# Designing an antibody Fv against a Rieske iron-sulfur subunit

The target is the cytochrome bc1 complex Rieske iron-sulfur subunit from Nonomuraea mesophila.

Target sequence: MKGKVLAKTADVPVGGGTLNEDLKIVVTQPEEGVYKAFSSLCTHKGCVVSTPENNVITCACHGSEFAADSGKATKGPATGGLAAYQVKVEGDGIVVA

Starting Fv, numbered sequentially along each chain: VH: QVQLVQSGAEVKKPGSSVKVSCKASGGSISKLIISWVRQAPGQGLEWMGWILQIYELTNYAQKFQGRVIITADESSNTAYMELNSLKSEDTAVYYCAKSIDDDDDDDDYVYTDILDIWGQGTMVTVSS VL: DIVLTQTPLSLPVSLGDQASISCRSSQSLDDYDDDNDLHWYLQKPGQSPKLLIYKVSNRFSGVPDRFSGSGSGTDFTLKISRVEAEDLGVYFCSQGIVDMRITFGAGTKLELK

Predicted complex (target, then binder):
Amino acid sequence: MKGKVLAKTADVPVGGGTLNEDLKIVVTQPEEGVYKAFSSLCTHKGCVVSTPENNVITCACHGSEFAADSGKATKGPATGGLAAYQVKVEGDGIVVA
Amino acid sequence: QVQLVQSGAEVKKPGSSVKVSCKASGGSISKLIISWVRQAPGQGLEWMGWILQIYELTNYAQKFQGRVIITADESSNTAYMELNSLKSEDTAVYYCAKSIDDDDDDDDYVYTDILDIWGQGTMVTVSS
Amino acid sequence: DIVLTQTPLSLPVSLGDQASISCRSSQSLDDYDDDNDLHWYLQKPGQSPKLLIYKVSNRFSGVPDRFSGSGSGTDFTLKISRVEAEDLGVYFCSQGIVDMRITFGAGTKLELK
Repeated sequence: MKGKVLAKTADVPVGGGTLNEDLKIVVTQPEEGVYKAFSSLCTHKGCVVSTPENNVITCACHGSEFAADSGKATKGPATGGLAAYQVKVEGDGIVVA
Repeated sequence: QVQLVQSGAEVKKPGSSVKVSCKASGGSISKLIISWVRQAPGQGLEWMGWILQIYELTNYAQKFQGRVIITADESSNTAYMELNSLKSEDTAVYYCAKSIDDDDDDDDYVYTDILDIWGQGTMVTVSS
Repeated sequence: DIVLTQTPLSLPVSLGDQASISCRSSQSLDDYDDDNDLHWYLQKPGQSPKLLIYKVSNRFSGVPDRFSGSGSGTDFTLKISRVEAEDLGVYFCSQGIVDMRITFGAGTKLELK
């Protein structure tokens, strides 16, 4: 995945995020100018998570929740966190480092 | 029809490593969920982990975290399981197996836990 | 981790007998909208395991009607209505309800008296 463009910075609200459906990655901006990327596959049963609201990533399938800054599970049934990707900003894009 | 063919038996010394291969035919290894399961002589089955390479995802059983590395190579259509710091209790048959295909309209599930096609197994013997 | 306890560990039978194998989990396997993620495999002597039944009661392709699965929550059963020679081997239950991780029961050896 290194070098793949995940999203444009303009498409990632602060406290929110965007989904890259092809790569199964959710990109978040937990604080202004800080971007994070995680697998969008819920660790419980592999459902695609929603984009965060107020820095909470929610899986609609069974109600698991994950922190938008770390990917850690914060509400079950999932107990494992979302796999994280390192990212950097290149121009107006967020890319896998 | 997917088939999984594993590499041959190995004899290893304690402290060394082993890397077992699992070649797929009839499907792309990168899109399959491949688990590794071992069975010590006369014992039951023990899940070690799985890989879904297309998304660069791995999941390891806690017992093996830090000792096992599961990889896959799309160009050779082969998955690998490497187990490091071998001990005599690692003597076992090692199987690769694929998860069942999801044929439901399913916005909500990946069936990682149902293993429908298994390789023939690879005996790894660890002795001094 | 969820522990699956199978009973009996050895089940001697005559051909034509009914057989019943129990699998009990340390935690309920009920999931929000799943039908319990409890599966059964048969490993015949010298062979790899083969999937028999998935999600408690669904027979995998090619599995004869004499195999049936039932149960919910913590208690599950595999039944064979009339044992045939090809049914001999070790039966394993498995589950994967939490974090896409798999655990197996210790196995039940179905063998001739």

All structures and binding effects here are computer predictions, not measurements.

## 1. VH D108Y

Problem: VH D108, in CDR-H3, grazes target G46 and C47. Is the D108Y variant predicted to bind better than the starting design?

Solution: No, it is predicted to be a poorer binder. Its position on the target is uncertain, so contacts cannot explain why. The starting sequence remains the working design.

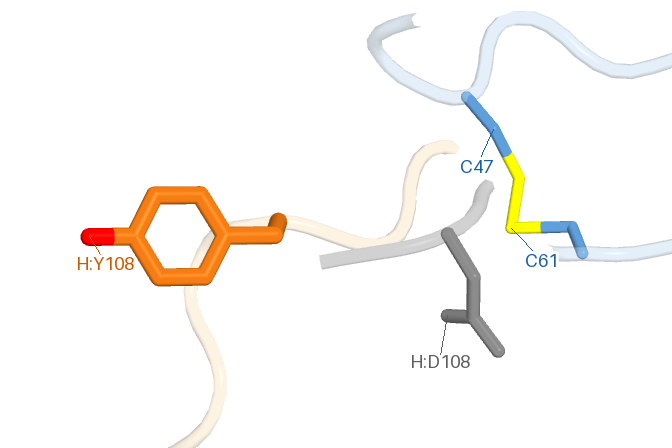
VH D108Y overlaid on the earlier pose near target C47 and C61, with the old side chain gray, the new one orange and target residues blue. Throughout, dashed lines are the polar contacts of just the one model drawn; the description keeps to bonds found in a majority of the models.

## 2. VH Y55F/D113Y with VL Y32F

Problem: VH Y55, in CDR-H2, lies against target L23, K24 and L41, and its backbone hydrogen-bonds to Y85. VH D113 brushes target K45, while VL Y32 rests on H62 and P77. Does this variant lose predicted affinity?

Solution: Yes, predicted affinity is lost. The edits remove two hydroxyls and a negative charge, but without a reliable pose the cause stays open.

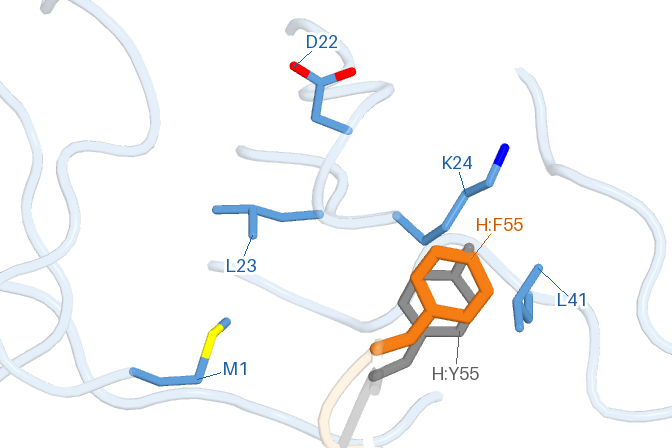
VH Y55F beside target L23, K24 and L41.

## 3. VH Y55F with VL D33Y/D99S

Problem: VH Y55 covers the target's L41 patch, VL D33 hydrogen-bonds to target H62, and VL D99 bonds to T79 and G80. Where does this variant stand in predicted binding?

Solution: Behind the working design, again with no dependable pose. Y55F is a suspect common to two setbacks, though replacing two hydrogen-bonding aspartates could also be costly.

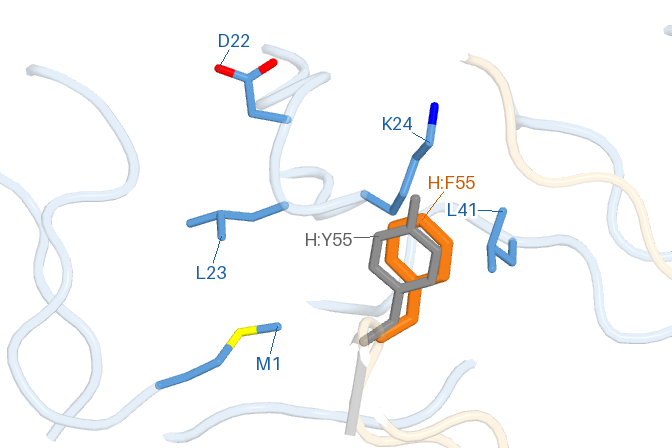
VH Y55F overlaid on the earlier pose near target L23, K24 and L41.

## 4. VH V110F

Problem: VH V110, in CDR-H3, sits against target G46. Is the V110F variant a better binder in the model?

Solution: Yes, it is predicted to bind better and becomes the working design. F110 keeps G46, reaches target L41 and forms a backbone-to-backbone hydrogen bond with K45, while VL G96 loses its bond to K45. The larger ring probably helps by covering a hydrophobic leucine that valine does not reach.

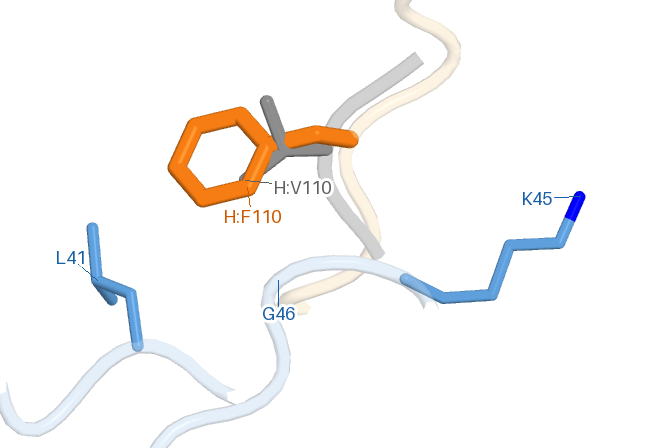
VH V110F with target L41, K45 and G46.

## 5. VH T112A with VL L29V/M100Q

Problem: VH T112 and VL L29 have no lasting target contact. VL M100, in CDR-L3, lies against target T43 and K45. Does this variant lose predicted affinity?

Solution: No, it gains a great deal in the prediction, and all three edits join the working design. Q100 only skims target T43 through G46, A112 and V29 still make no steady contact, and VL D33 now nestles against H62. Glutamine may suit this polar stretch, or the smaller residues may let the loops settle. The contacts hardly explain so large a gain, and no edit can take the credit alone.

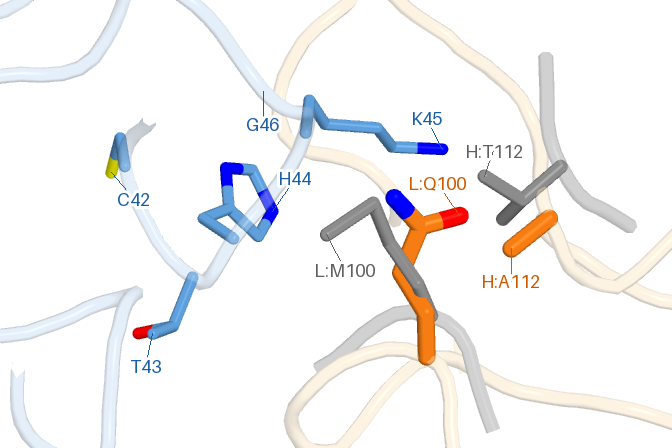
VL M100Q and VH T112A with target T43, H44, K45 and G46.

## 6. VL L38I/V98G/D99N

Problem: VL L38 has no steady target contact. In CDR-L3, V98 grazes target T79, and D99 hydrogen-bonds to the T79 side chain and the backbone of T79 and G80. Where does this variant stand in predicted binding?

Solution: Far behind the working design. G98 and N99 leave T79 and only brush the target's T43–K45 stretch, while I38 stays out of contact. VL D31 gains a hydrogen bond to target H44 and a salt bridge with K45, which apparently cannot repay the loss of the CDR-L3 anchor.

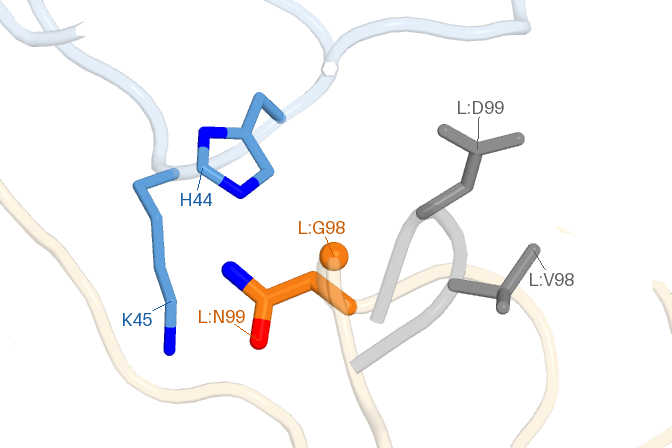
VL V98G/D99N near target H44 and K45, with the old binder overlaid on the new pose.

## 7. VH Y111W with VL V98G/D99N

Problem: VH Y111 rests on target K45, and VL V98 and D99 face T79. Is this variant predicted to be the better binder?

Solution: No, it is predicted to be much poorer. W111 keeps only slight contact with K45, CDR-L3 again leaves T79, and VL D31 makes the same new bonds. The repetition points toward the shared V98G/D99N pair without separating its members.

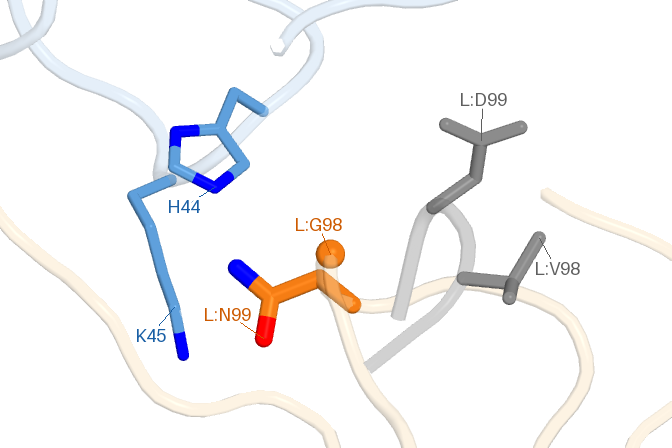
VL V98G/D99N beside target H44 and K45, with the old binder placed on the new pose.

## 8. VH L57I with VL Y32L/D33E

Problem: VH L57 contacts target L41. In CDR-L1, Y32 now spans target H44, H62 and P77, and D33 hydrogen-bonds to H62. Is predicted affinity lost with these edits?

Solution: Yes, it falls. I57 keeps L41, but L32 reaches only H62, E33 touches H62 without the hydrogen bond, and VH Y109 loses target C61. The weaker hold around the histidines probably outweighs new contacts from VL D31 to K45 and VL D99 to T43.

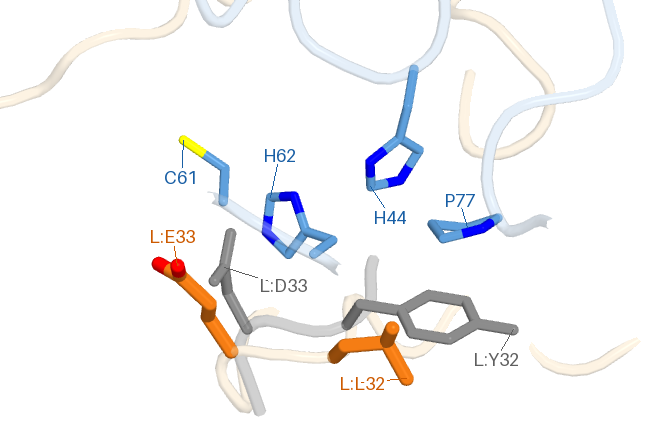
VL Y32L/D33E with target H44, C61, H62 and P77.

## 9. VH L57N/F110L with VL Y32S

Problem: VH L57 and F110 both lean on target L41, and VL Y32 covers H44, H62 and P77. How does this variant compare in predicted binding?

Solution: It lands far behind the working design. N57 scarcely reaches L41, and L110 loses it while keeping G46 and the K45 backbone bond. S32 retains only H62. Smaller or more polar side chains likely bury too little at these two patches.

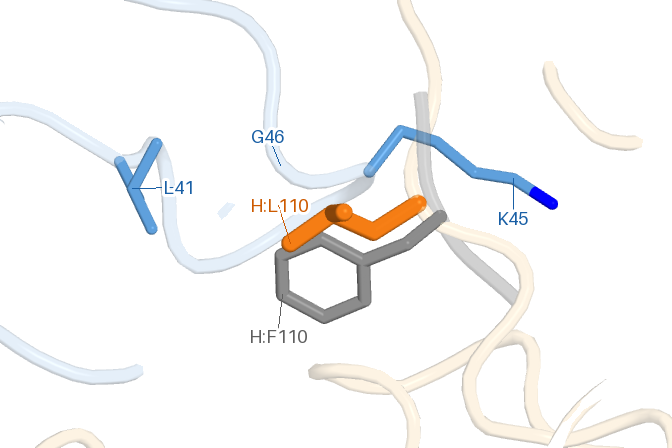
VH F110L with target L41, K45 and G46.

## 10. VL V98G

Problem: VL V98 makes only glancing contact with target T79. Is the V98G variant predicted to bind better?

Solution: No, it is a much poorer binder in the model. The G98 backbone hydrogen-bonds to T79 and VL Q100 bonds to the target H44 backbone, but VL D99 loses its hold on T79. Valine restricts a backbone far more than glycine does, so its job may be to shape the loop. This edit alone could account for trials 6 and 7, leaving the cost of D99N unknown.

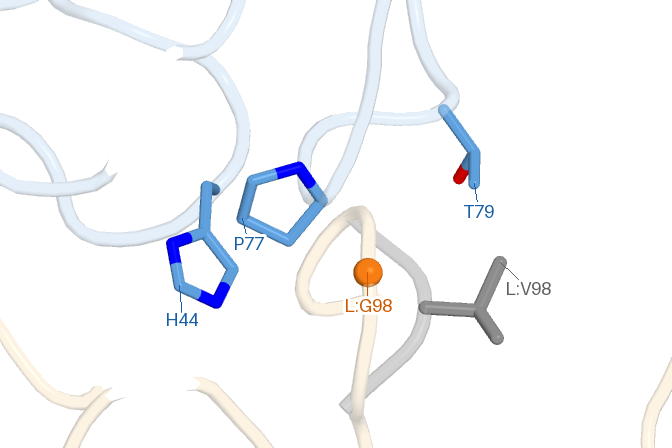
VL V98G with target H44, P77 and T79.

## 11. VL I97F

Problem: VL I97, in CDR-L3, now just grazes target H44. Does the I97F variant lose predicted affinity?

Solution: Yes, affinity is predicted to drop. F97 gets no better purchase on H44. VL D31 gains a salt bridge with target K45 and VL D99 meets T43, so the contacts do not explain the decline. The ring may fit the loop less well.

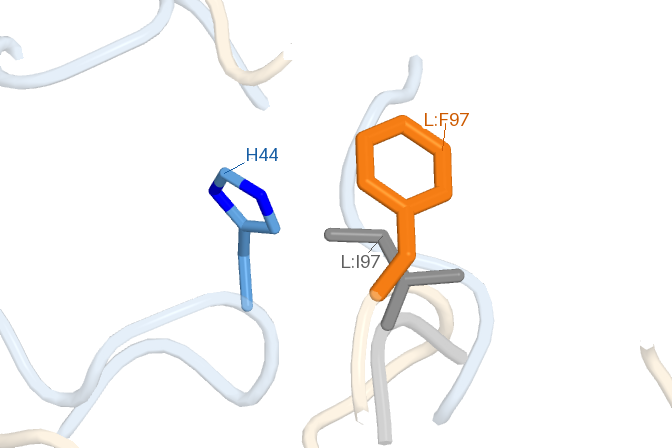
VL I97F beside target H44.

## 12. VH L57R/F110Y with VL D33E

Problem: VH L57 and F110 share target L41, and VL D33 bonds to target H62. Where does the prediction place this variant?

Solution: Far behind the working design. R57 leaves L41 and merely brushes target S39. Y110 also loses L41, though it keeps G46 and the K45 backbone bond. E33 preserves the H62 interactions this time, while VL D99 sits less snugly on T79. As in trial 9, uncovering L41 is a plausible cause.

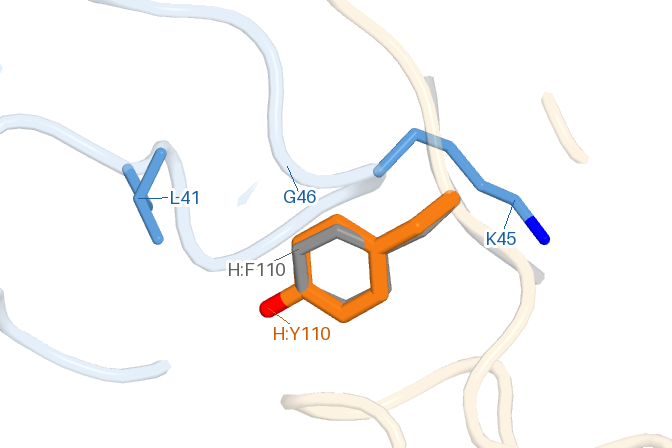
VH F110Y with target L41, K45 and G46.

## 13. VH D104E

Problem: VH D104 lies in an acidic run of CDR-H3, without lasting target contact. Is the D104E variant a better binder in the model?

Solution: No, they are predicted to be on par, and D104 stays. E104 makes no steady contact either, and keeping the charge probably leaves the loop much as it was.

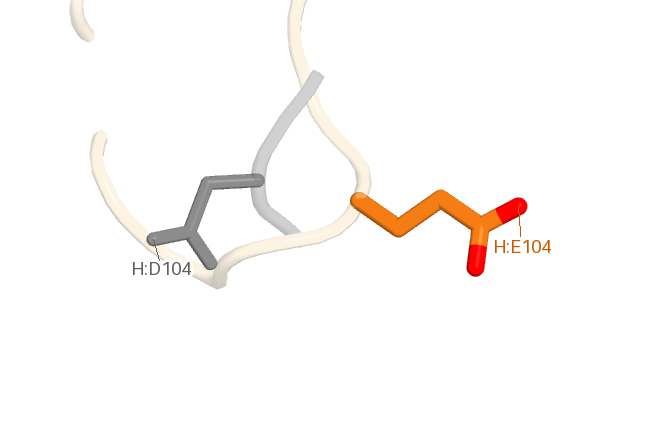
VH D104E, with no target residue close enough to show.

## 14. VH Y55W with VL D31A/Y32N

Problem: VH Y55 contacts target L23, K24, L41 and Y85. VL D31 skims target H44, K45 and H62, and Y32 rests on H44, H62 and P77. Does this variant lose predicted affinity?

Solution: Yes, the predicted loss is large. W55 keeps K24 and L41 but gives up L23 and the Y85 bond. A31 falls out of contact, N32 only grazes H62 and P77, and VL D33 no longer presses against H62. Both patches loosen, so the cost may be shared.

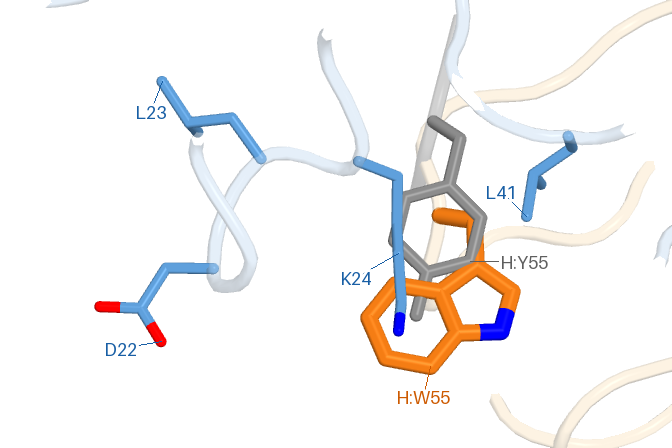
VH Y55W with target D22, L23, K24 and L41.

## 15. VH L52I

Problem: VH L52, in CDR-H2, has no steady target contact. Where does the L52I variant stand in predicted binding?

Solution: Level with the working design, which keeps L52. The similarly hydrophobic I52 also stays out of contact. VL D99 loses part of its hold on target T79, suggesting that not every contact there is essential.

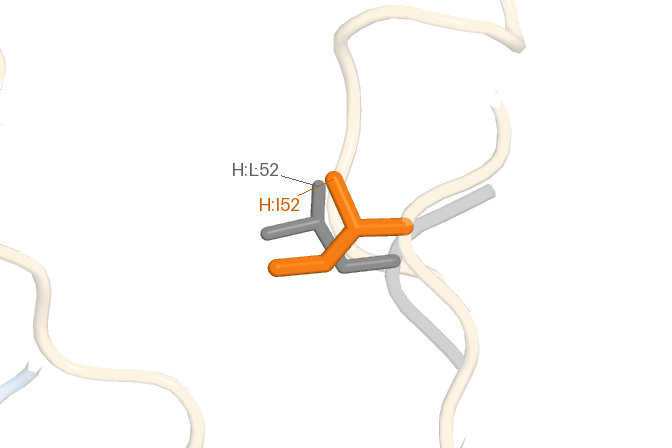
VH L52I, with no target residue near enough to draw.

## 16. VH F110D with VL D99Q/Q100D

Problem: VH F110 covers target L41 and G46, VL D99 bonds to T79 and G80, and VL Q100 skims T43 through G46. Is this variant predicted to bind better?

Solution: No, it is predicted to bind far more poorly. D110 keeps the K45 backbone bond and leans on that lysine, but abandons L41 and G46. Q99 bonds to the T43 backbone instead of its old partners, and D100 has no steady contact. VH Y109 moves from target C47 and C61 to L41, while VH D108 settles on G46 and C47. Losing both a hydrophobic contact and a polar anchor probably drives this rearrangement.

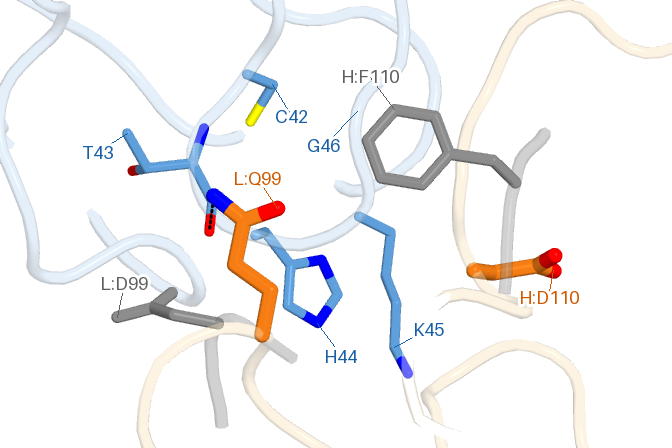
VL D99Q and VH F110D near target T43 through G46, with the old binder overlaid on the new pose.

## 17. VH Y55R/Y109I/F110L

Problem: VH Y55 and F110 both contact target L41. VH Y109 lies across target C47, C61 and H62 and hydrogen-bonds to H62. Is predicted affinity lost here?

Solution: Yes, a great deal is lost in the prediction, and no trustworthy pose emerges. Removing three aromatic rings likely strips away much of the contact surface, though their separate costs are unknown.

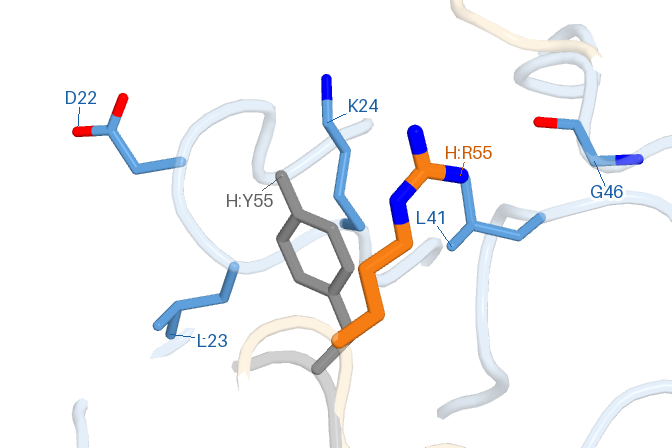
VH Y55R overlaid on the earlier pose near target L23, K24 and L41.

## What this target wants from a binder

The best design comes from trial 5 and carries VH V110F/T112A with VL L29V/M100Q. It is predicted to bind far better than the start, with moderate confidence in the modelled interface.

Final sequence: VH: QVQLVQSGAEVKKPGSSVKVSCKASGGSISKLIISWVRQAPGQGLEWMGWILQIYELTNYAQKFQGRVIITADESSNTAYMELNSLKSEDTAVYYCAKSIDDDDDDDDYFYADILDIWGQGTMVTVSS VL: DIVLTQTPLSLPVSLGDQASISCRSSQSVDDYDDDNDLHWYLQKPGQSPKLLIYKVSNRFSGVPDRFSGSGSGTDFTLKISRVEAEDLGVYFCSQGIVDQRITFGAGTKLELK

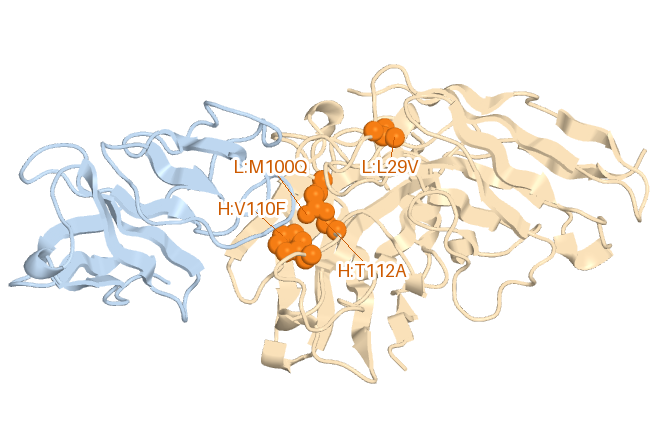
The final complex, with the target pale blue, the binder pale orange and side chains that differ from the start as orange spheres.

The predictions favor hydrophobic cover for target L41 from VH Y55, L57 and F110, with phenylalanine at 110 the only gain isolated to one edit. Nearby, VH E56 bonds to the target M1 backbone. Around target H62, they favor tyrosines at VH 109 and VL 32 and a hydrogen-bonding aspartate at VL 33. Target K45 meets the VH Y111 ring, the VH F110 backbone and the charge of VL D37. In CDR-L3, they favor I97 and V98 beside an aspartate at 99 that bonds to target T79 and G80, and Q100 as part of its trio of edits. Most of these preferences rest on combined edits or modelled contacts alone.

The predictions argue against glycine at VL 98, phenylalanine at VL 97 and, in the starting design, tyrosine at VH 108. Less directly, they discourage polar or charged replacements facing target L41 and the loss of aromatic rings around H62. An extra salt bridge to target K45 is no guarantee of progress, since it appears in several designs predicted to bind worse.